# Walking a Nanobody Through Mutations Against a DUF2493 Domain-Containing Protein

The target is a DUF2493 domain-containing protein, and the binder is a nanobody.

Target sequence: MKIAIVGSRNYPDLNKVREYVRDLPKGSIVVSGGADGVDETAEDEARKLGLEVISISPEWTKYGKTAGLIRNDLIVATADCVVAFWDGVSRGTKYTIDKAREKNVITQIFNIVN

Starting nanobody sequence: QVQLVESGGGLVQAGGSLRLSCAASGRTLFVNIMGWFRQAPGKEREIVGAITWESGSTYYADSVRGRVTISRDYAQNTVYLQMNSLKPEDTAVYYCAASLFDLVGHVGLARAYLYWGQGTQVTVSS

Predicted structure:
């Protein structure tokens, strides 16, 4: 199963991200956007556990200012489910959540208080 | 990792009752939902029902609605499936399953359940 783990750059509880990745079953594939914070934390933890990582980075040179949104569309298109660690305000994470729901993709949200 | 062990299966006469148990052990911190599935010979695995771990909300397949009850013992990490008014068509292997995901809108999607028990046979004689 391909599990996208995405989140706000400044999400405060990165240990929760690590704990979540540790509870994924063996053979899980982590999909992420390569950003600082949640994405980097999930990718690093997944690699430590020997899970496959699919990192989808923005193509800034090719797409300019919309590269982040296009990357987020690819994340949603690749994943079987989306797990988002969202600070309640970041627009990139909100976009990914909204796109996943629009596409009827399984979506789990962890807010700051969750 | 989560381990699931079903028990309580067996042979029962039509109209009878049976209670299945599923004990969860290991790392259960992020378990969001637990479900019961069944698979009859030659058929696809199908949802029987599910219970959300924190809120205790229950979901039932139409084929068993009114005849089954899912409950949980939070202290013992155990989920129960009480089946009443059993029919021969209820004969199947019954599986306990767990997911870490919020499955609203996807409760019956077997591939969304990450952990599975070994199954327990239920046989309903006519």
């Amino acid at each position: 199963m391909k599990i996208a783990i995405v989140g706000s750059r400044n999400y405060p509880d990165l240990n929760k991200v690590r704990e979540y990745v540790r509870d994924l079953p063996k053979g899980s594939i982590v999909v992420s956007g390569g950003a600082d914070g949640v994405d980097e934390t999930a990718e690093d933890e997944a690699r430590k556990l020997g899970l496959e990582v699919i990192s989808i980075s923005p193509e800034w040179t090719k797409y300019g200012k919309t590269a982040g949104l296009i990357r987020n569309d690819l994340i949603v298109a690749t994943a079987d489910c989306v797990v988002a660690f969202w600070d309640g305000v970041s627009r990139g994470t909100k976009y990914t959540i909204d796109k996943a729901r629009e596409k009827n993709v399984i979506t789990q949200i962890f807010n700051i208080v969750n | 990792q989560v381990q699931l062990v079903e028990s309580g299966g067996g042979l029962v006469q039509a109209g009878g009752s049976l209670r299945l148990s599923c004990a969860a052990s290991g790392r259960t911190l992020f378990v969001n939902i637990m479900g019961w599935f069944r698979q009859a010979p030659g058929k696809e695995r199908e949802i029987v029902g599910a219970i959300t771990w924190e809120s205790g909300s229950t979901y039932y397949a139409d084929s068993v609605r009114g005849r089954v009850t899912i409950s949980r013992d939070y202290a013992q990490n155990t989920v129960y499936l009480q089946m009443n008014s059993l029919k021969p068509e209820d004969t199947a292997v019954y599986y306990c399953a767990a997911s870490l995901f919020d499955l609203v809108g996807h409760v019956g999607l077997a591939r969304a359940y990450l952990y599975w028990g070994q199954g327990t046979q239920v046989t309903v004689s006519s």

Every structure and every effect on binding described here was computed by a structure prediction model; none was measured in a laboratory.

## Round 1: D102R

The first mutation, D102R, swapped an acidic residue for a basic one in the nanobody's CDR3 (residues are counted straight along each chain, not by an antibody scheme). It is predicted to impair binding severely, so the starting design remained the parent.

In the parent, the backbone of D102 hydrogen-bonded to the target's Q108, on a strand. With R102, the model could not place the nanobody with confidence, so the fate of that bond is unknown. The contact did not involve the side chain directly, but a longer side chain of opposite charge may have disturbed the loop that presents it.

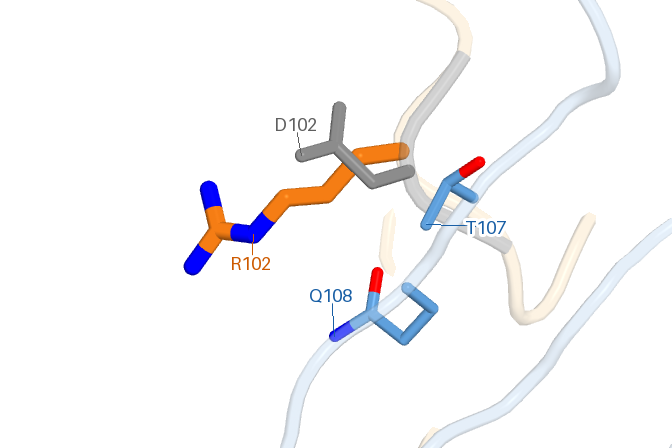
D102R on the nanobody, with the old side chain in gray, the new one in orange and target residues T107 and Q108 in blue. Throughout, dashed lines are the polar contacts of just the one model drawn; some don't hold up in repeat predictions, and the text doesn't count them.

## Round 2: F30R

F30R replaced an aromatic residue in CDR1 with a long, positively charged one. The variant comes out far behind in the prediction, and the parent was kept.

F30 lay against the target's K16, E19, Y20 and D23, which are helical, and F110, on a strand. No reliable pose emerged for R30. The likely cost is the loss of a flat, greasy ring that suited Y20 and F110, even though acidic E19 and D23 are close enough to attract an arginine.

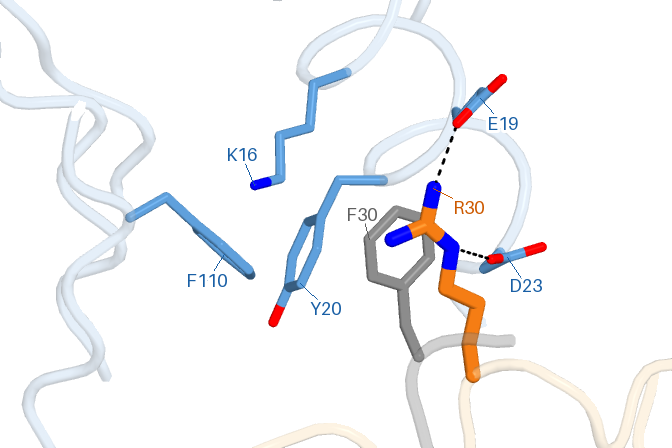
F30R on the nanobody, shown with target residues K16, E19, Y20, D23 and F110.

## Round 3: R27L, N32R, L114M and Y115N

Four mutations came together: R27L and N32R in CDR1, L114M and Y115N in CDR3. Predicted affinity is much lower for the set, and the parent did not change.

In the parent, R27 formed a salt bridge with the target's D23, and N32 hydrogen-bonded to Q108. L114 rested on P25, in a target loop, while the Y115 side chain also touched P25 and hydrogen-bonded to the backbone of D23. The variant's placement was too uncertain to show which contacts survived. Leucine cannot replace arginine's charge opposite D23, which may have contributed, but the four effects cannot be separated.

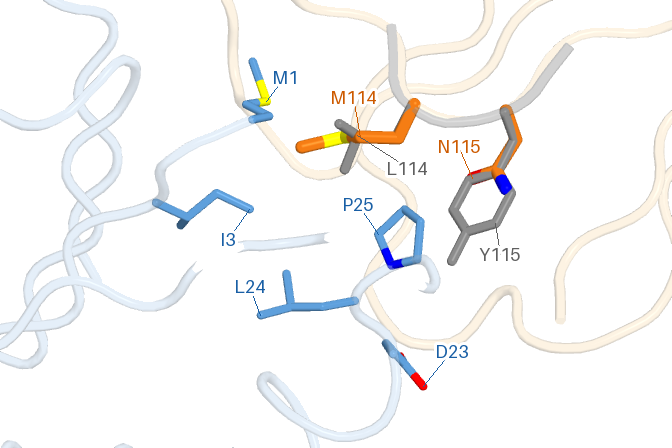
L114M and Y115N on the nanobody, shown with target residues M1, I3, D23, L24 and P25.

## Round 4: L29M, L100V, A112G and Y115A

This round combined L29M in CDR1 with L100V, A112G and Y115A in CDR3. The modelled interaction gets much weaker, so the parent stayed in place.

Before the change, L29 made only slight contact with the target's E19, and A112 only slight contact with M1 and I106. L100 did more: it lay against Y20 and D23, and its backbone hydrogen-bonded to Y20. Y115 had its contacts with D23 and P25. The model gave no dependable pose afterward. Alanine lacks both the ring and the hydroxyl of Y115, a plausible part of the loss, though no single mutation can be blamed.

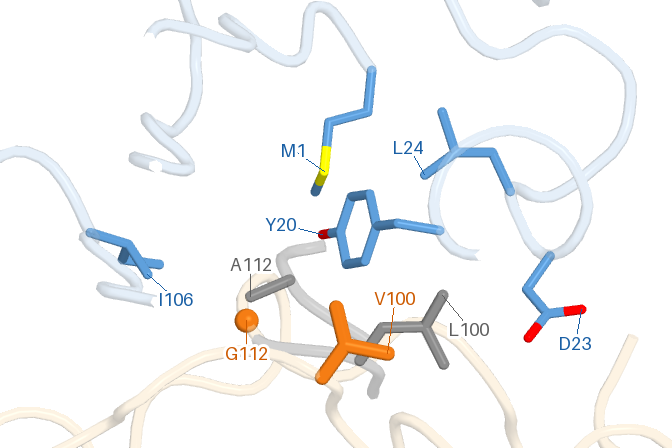
L100V and A112G on the nanobody, shown with target residues M1, Y20, D23, L24 and I106.

## Round 5: L114F

L114F, made alone, put an aromatic ring in place of a smaller greasy side chain in CDR3. It is predicted to diminish binding greatly, and the parent was retained.

Here the new contacts could be seen. L114 had touched only the target's P25; F114 reached M1, L24 and P25. Yet the backbone hydrogen bond from L100 to Y20 disappeared, as did Y115's packing against P25. The bulkier ring probably claimed space at its neighbors' expense, so more contact at one position did not mean a better interface overall.

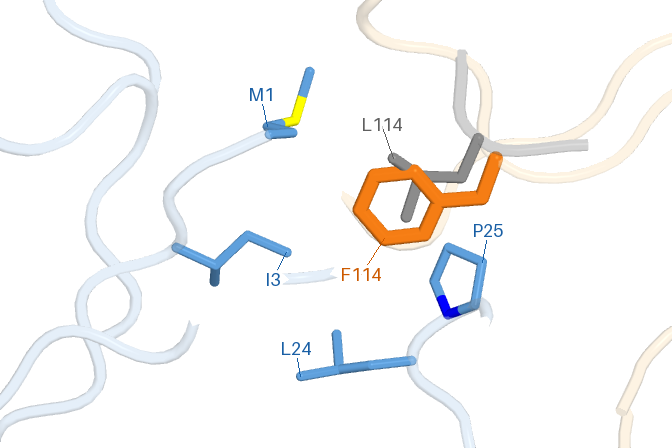
L114F on the nanobody, shown with target residues M1, I3, L24 and P25.

## Round 6: R111F

R111F exchanged a positive charge in CDR3 for an aromatic ring. Binding is predicted to suffer heavily, and the parent carried on unchanged.

R111 had formed a salt bridge with D80, in a target loop. F111 instead lay against M1. The most direct inference is that greasy contact with M1 did not make up for leaving the acidic D80 without its charged partner.

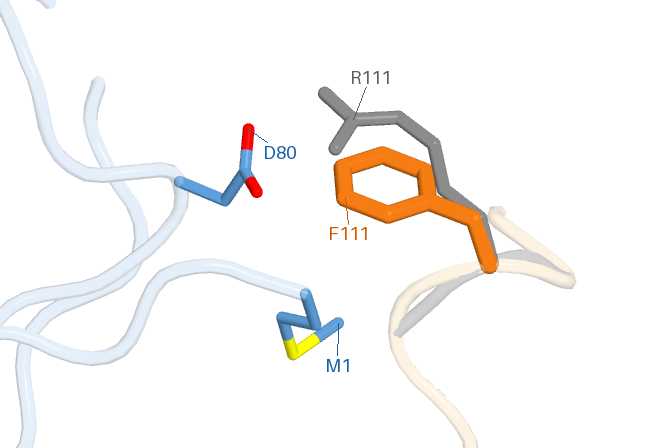
R111F on the nanobody, shown with target residues M1 and D80.

## Round 7: L29S

L29S put a small polar side chain at a greasy CDR1 position. This single mutation is predicted to impair binding, by a clear margin though not a drastic one, and the parent was kept.

L29 had made slight contact with the target's E19; S29 made equally slight contact with D23. These contacts are too thin to explain the result. The loss of greasy bulk may matter, but the model does not show how.

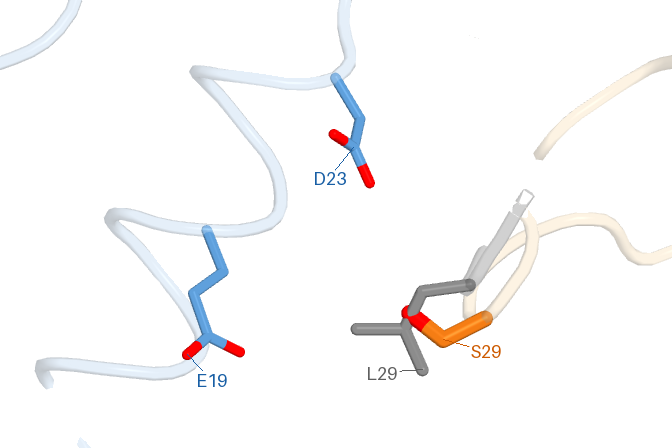
L29S on the nanobody, shown with target residues E19 and D23.

## Round 8: F30Y, L100Y, L114W and Y115R

Here F30Y in CDR1 joined L100Y, L114W and Y115R in CDR3. The set comes out far behind in the prediction, leaving the parent as it was.

All four positions had been in contact with the target: F30 with the K16–D23 helix face and F110, L100 with Y20 and D23, L114 with P25, and Y115 with D23 and P25. None of their new contacts could be read with confidence. Three of the replacements are bulkier than the originals, so crowding is a reasonable suspicion. F30Y kept the aromatic ring, but its own effect is hidden by the other three.

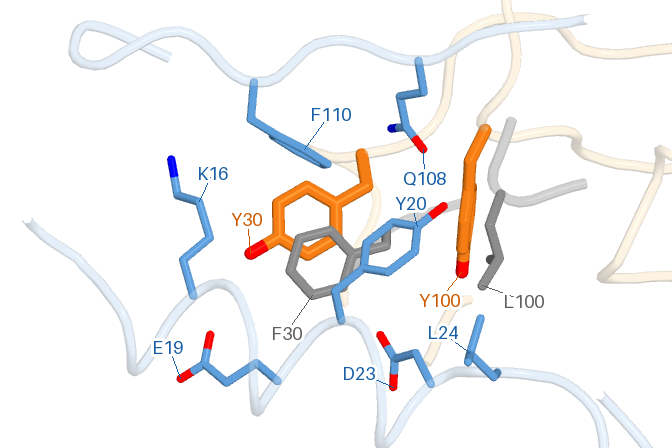
F30Y and L100Y on the nanobody, shown with target residues K16, E19, Y20, D23, L24, Q108 and F110.

## Round 9: R27S, F30R, L100F and D102H

Two CDR1 mutations, R27S and F30R, were paired with two in CDR3, L100F and D102H. Predicted affinity falls sharply, and the parent was not replaced.

This time the contacts were visible. S27 kept a hydrogen bond to the target's D23 but not the salt bridge. R30 made its own salt bridge with D23 while losing K16, E19 and F110. F100 still lay against Y20 and D23, but its backbone now bonded to Q108 instead of Y20. H102 had no steady contact, and the unmutated N32 lost its bond to Q108. F101 gained contact with Q108 and lost I3. One new salt bridge apparently could not offset so much rearrangement, although the share owed to each mutation is unknown.

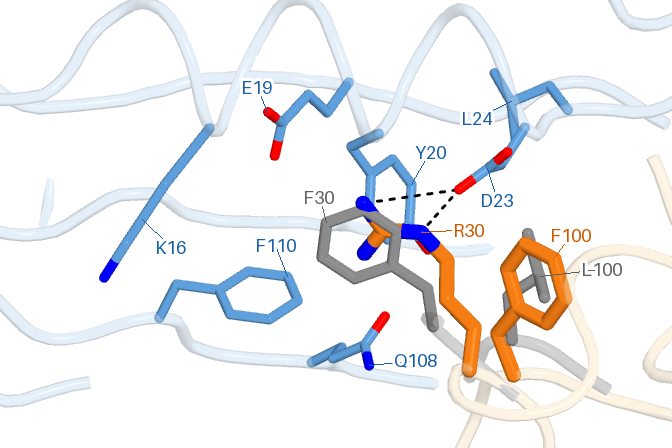
F30R and L100F on the nanobody, shown with target residues K16, E19, Y20, D23, L24, Q108 and F110.

## Round 10: F101N

F101N placed a small polar side chain at the position of a CDR3 phenylalanine. The modelled interaction gets far weaker, and the parent stood.

F101 had sat among the target's M1, I3, C81, V83 and I106, a mostly greasy group of strand and loop residues. The model found no trustworthy pose for N101. Asparagine is a poor match for such surroundings: it is polar and offers much less surface to bury.

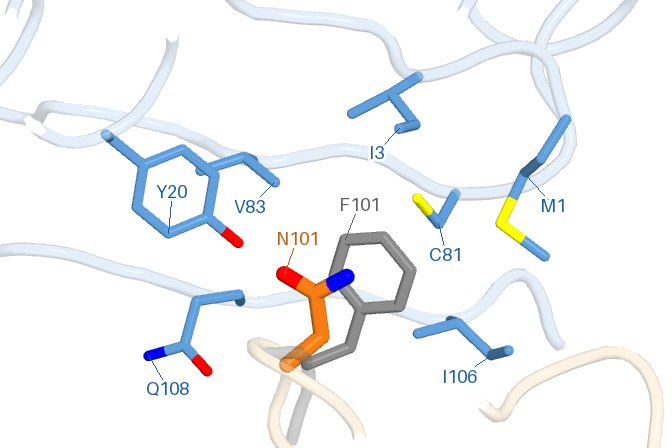
F101N on the nanobody, laid onto the earlier design's pose, with target residues M1, I3, Y20, C81, V83, I106 and Q108.

## Round 11: Y115Q

Y115Q, tested alone, removed an aromatic ring from CDR3 but left a polar side chain. It is predicted to impair binding clearly, so the parent was kept.

Y115's hydrogen bond to the backbone of the target's D23 was lost, and its packing on P25 shrank to a slight touch. The nanobody's H106 also lost its packing on N104 and its bond to that residue's backbone. Glutamine can hydrogen-bond, but it has no ring to lay against proline, which probably explains part of the loss.

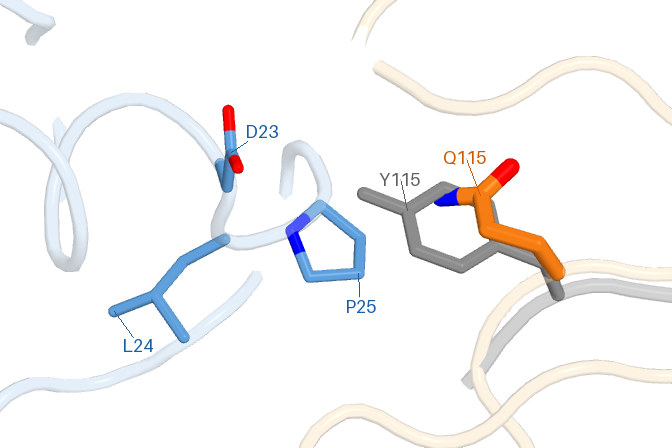
Y115Q on the nanobody, shown with target residues D23, L24 and P25.

## Round 12: E54D

E54D shortened an acidic side chain in CDR2 while preserving its charge. The variant comes out ahead in the prediction, and it became the new parent.

Neither E54 nor D54 had steady contact with the target, so the contacts do not explain the gain. An effect within the nanobody itself is possible, but nothing here demonstrates one.

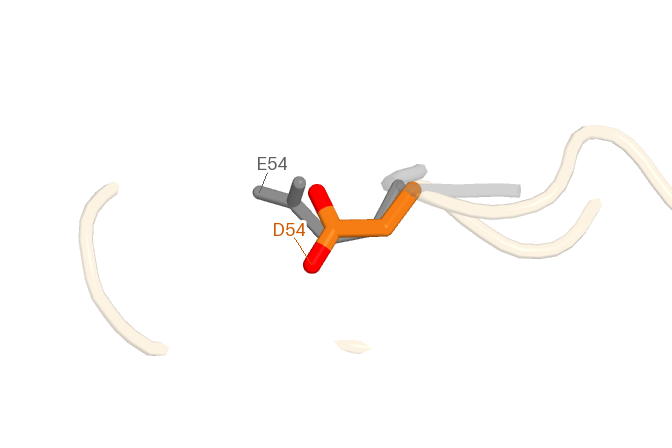
E54D on the nanobody, where no target residue is close enough to be drawn.

## Round 13: R27K, F30N, L103Y and L114F

Built on the E54D parent, this set joined R27K and F30N in CDR1 with L103Y and L114F in CDR3. It is predicted to weaken binding severely, and the E54D design remained the parent.

In that parent, R27 formed salt bridges with the target's E19 and D23, F30 kept its broad contacts, L103 lay against I106, and L114 against P25. The new pose was too uncertain to interpret. R27K preserved the positive charge, whereas F30N gave up an aromatic ring beside Y20 and F110, a likely contributor. L114F had also fared badly alone, but the combined loss cannot be divided up.

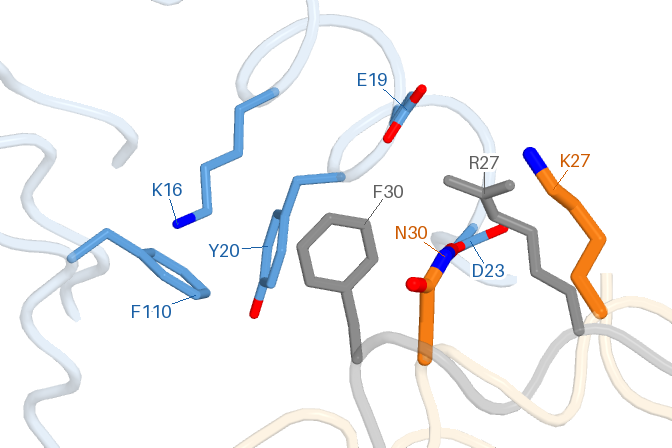
R27K and F30N on the nanobody, shown with target residues K16, E19, Y20, D23 and F110.

## Round 14: I33T, T52V, L109V and A110T

Four mutations spanned the three loops: I33T in CDR1, T52V in CDR2, and L109V and A110T in CDR3. Together they are predicted to boost binding, and the design carrying them along with E54D became the parent.

None of the four new side chains had steady contact with the target; L109 had only brushed I106, and V109 lost even that. Elsewhere, H106 gained a hydrogen bond to the side chain of N104. These modest changes may have helped the CDR3 loop settle, but the contacts neither prove that nor show which mutation mattered.

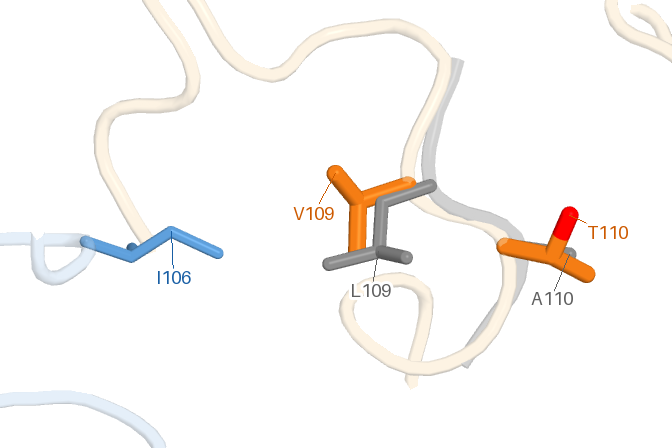
L109V and A110T on the nanobody, shown with target residue I106.

## Round 15: L29R, N32Y, D54E and V109L

L29R and N32Y changed CDR1, while D54E and V109L reversed two mutations already in the parent. Predicted affinity is about the same, so the parent was not replaced.

R29 formed a salt bridge with the target's E19, as opposite charges allow. Y32 lay against Q108 instead of hydrogen-bonding to it, L109 recovered its slight touch on I106, and H106 lost its newer bond to N104. Gains and losses may simply have balanced.

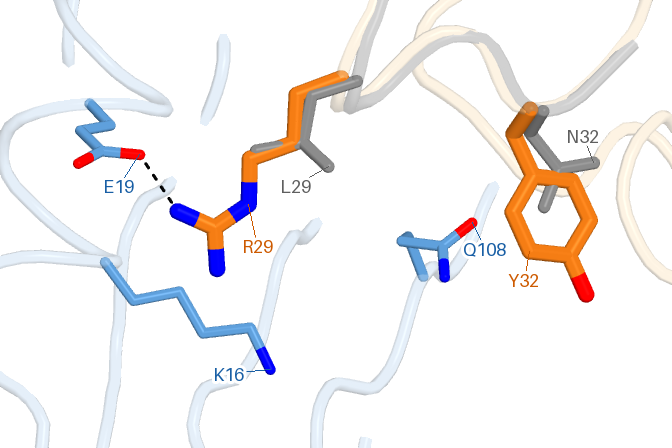
L29R and N32Y on the nanobody, shown with target residues K16, E19 and Q108.

## Round 16: L29P, N32H, A112V and Y115M

The set was L29P and N32H in CDR1 with A112V and Y115M in CDR3. It is predicted to impair binding drastically, and the parent held.

N32 had hydrogen-bonded to the target's Q108, and Y115 had contacted D23 and P25; L29 and A112 made only slight contacts. No pose was secure enough to compare. Proline restricts the backbone, which could have disturbed CDR1, while methionine lacks tyrosine's hydroxyl and ring. Which change did the most damage remains open.

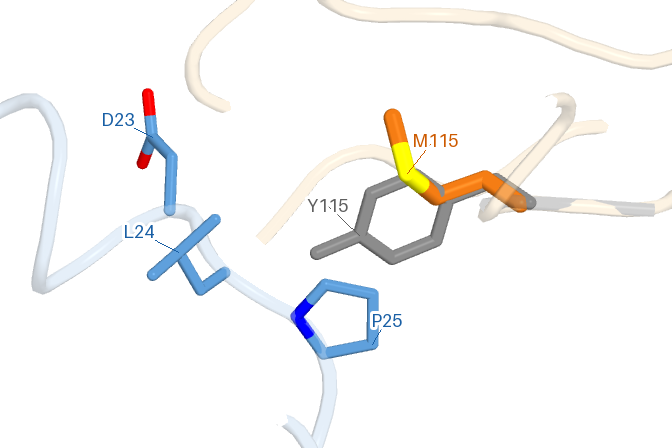
Y115M on the nanobody, shown with target residues D23, L24 and P25.

## The final design

The best design overall was the parent from round 14, carrying I33T, T52V, E54D, L109V and A110T. Its predicted affinity is far higher than that of the starting design.

Final nanobody sequence: QVQLVESGGGLVQAGGSLRLSCAASGRTLFVNTMGWFRQAPGKEREIVGAIVWDSGSTYYADSVRGRVTISRDYAQNTVYLQMNSLKPEDTAVYYCAASLFDLVGHVGVTRAYLYWGQGTQVTVSS

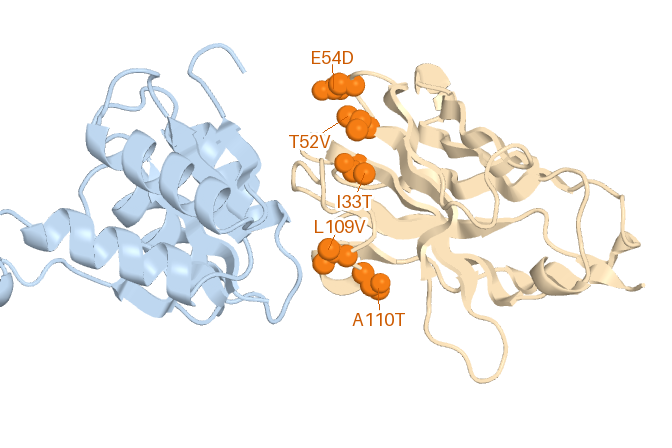
The whole final complex, with the target in pale blue, the nanobody in pale orange and the side chains that differ from the start as orange spheres.

## What this target wants from a binder

The predictions favor keeping the contact residues and adjusting positions around them. At 101, they favor a large greasy side chain for the group formed by M1, I3, C81, V83 and I106; polar asparagine fared very badly. At 30, an aromatic ring suits Y20 and F110. Arginine was costly there even alone, while tyrosine was never tested by itself.

Charge matters at 111, where arginine pairs with D80. Arginine at 27 similarly faces D23, but its replacements were tried only in groups, so its importance is less certain.

At 114, leucine's moderate size is favored over phenylalanine's bulk. At 115, tyrosine combines a ring for P25 with a hydrogen bond to the backbone of D23; glutamine alone was worse, and every group that replaced this tyrosine fared very badly. D102 is best left alone, since arginine there was very costly. L100 and N32 also make useful-looking contacts, but no mutation at either was isolated. At 29, serine was unfavorable, while arginine was tolerated within a group that broke even.

Both gains came from residues with little or no target contact. That favors trying small changes there, while avoiding lost charges, polar residues in greasy surroundings and extra bulk in CDR3. A new contact is no guarantee of stronger predicted binding if its neighbors lose theirs.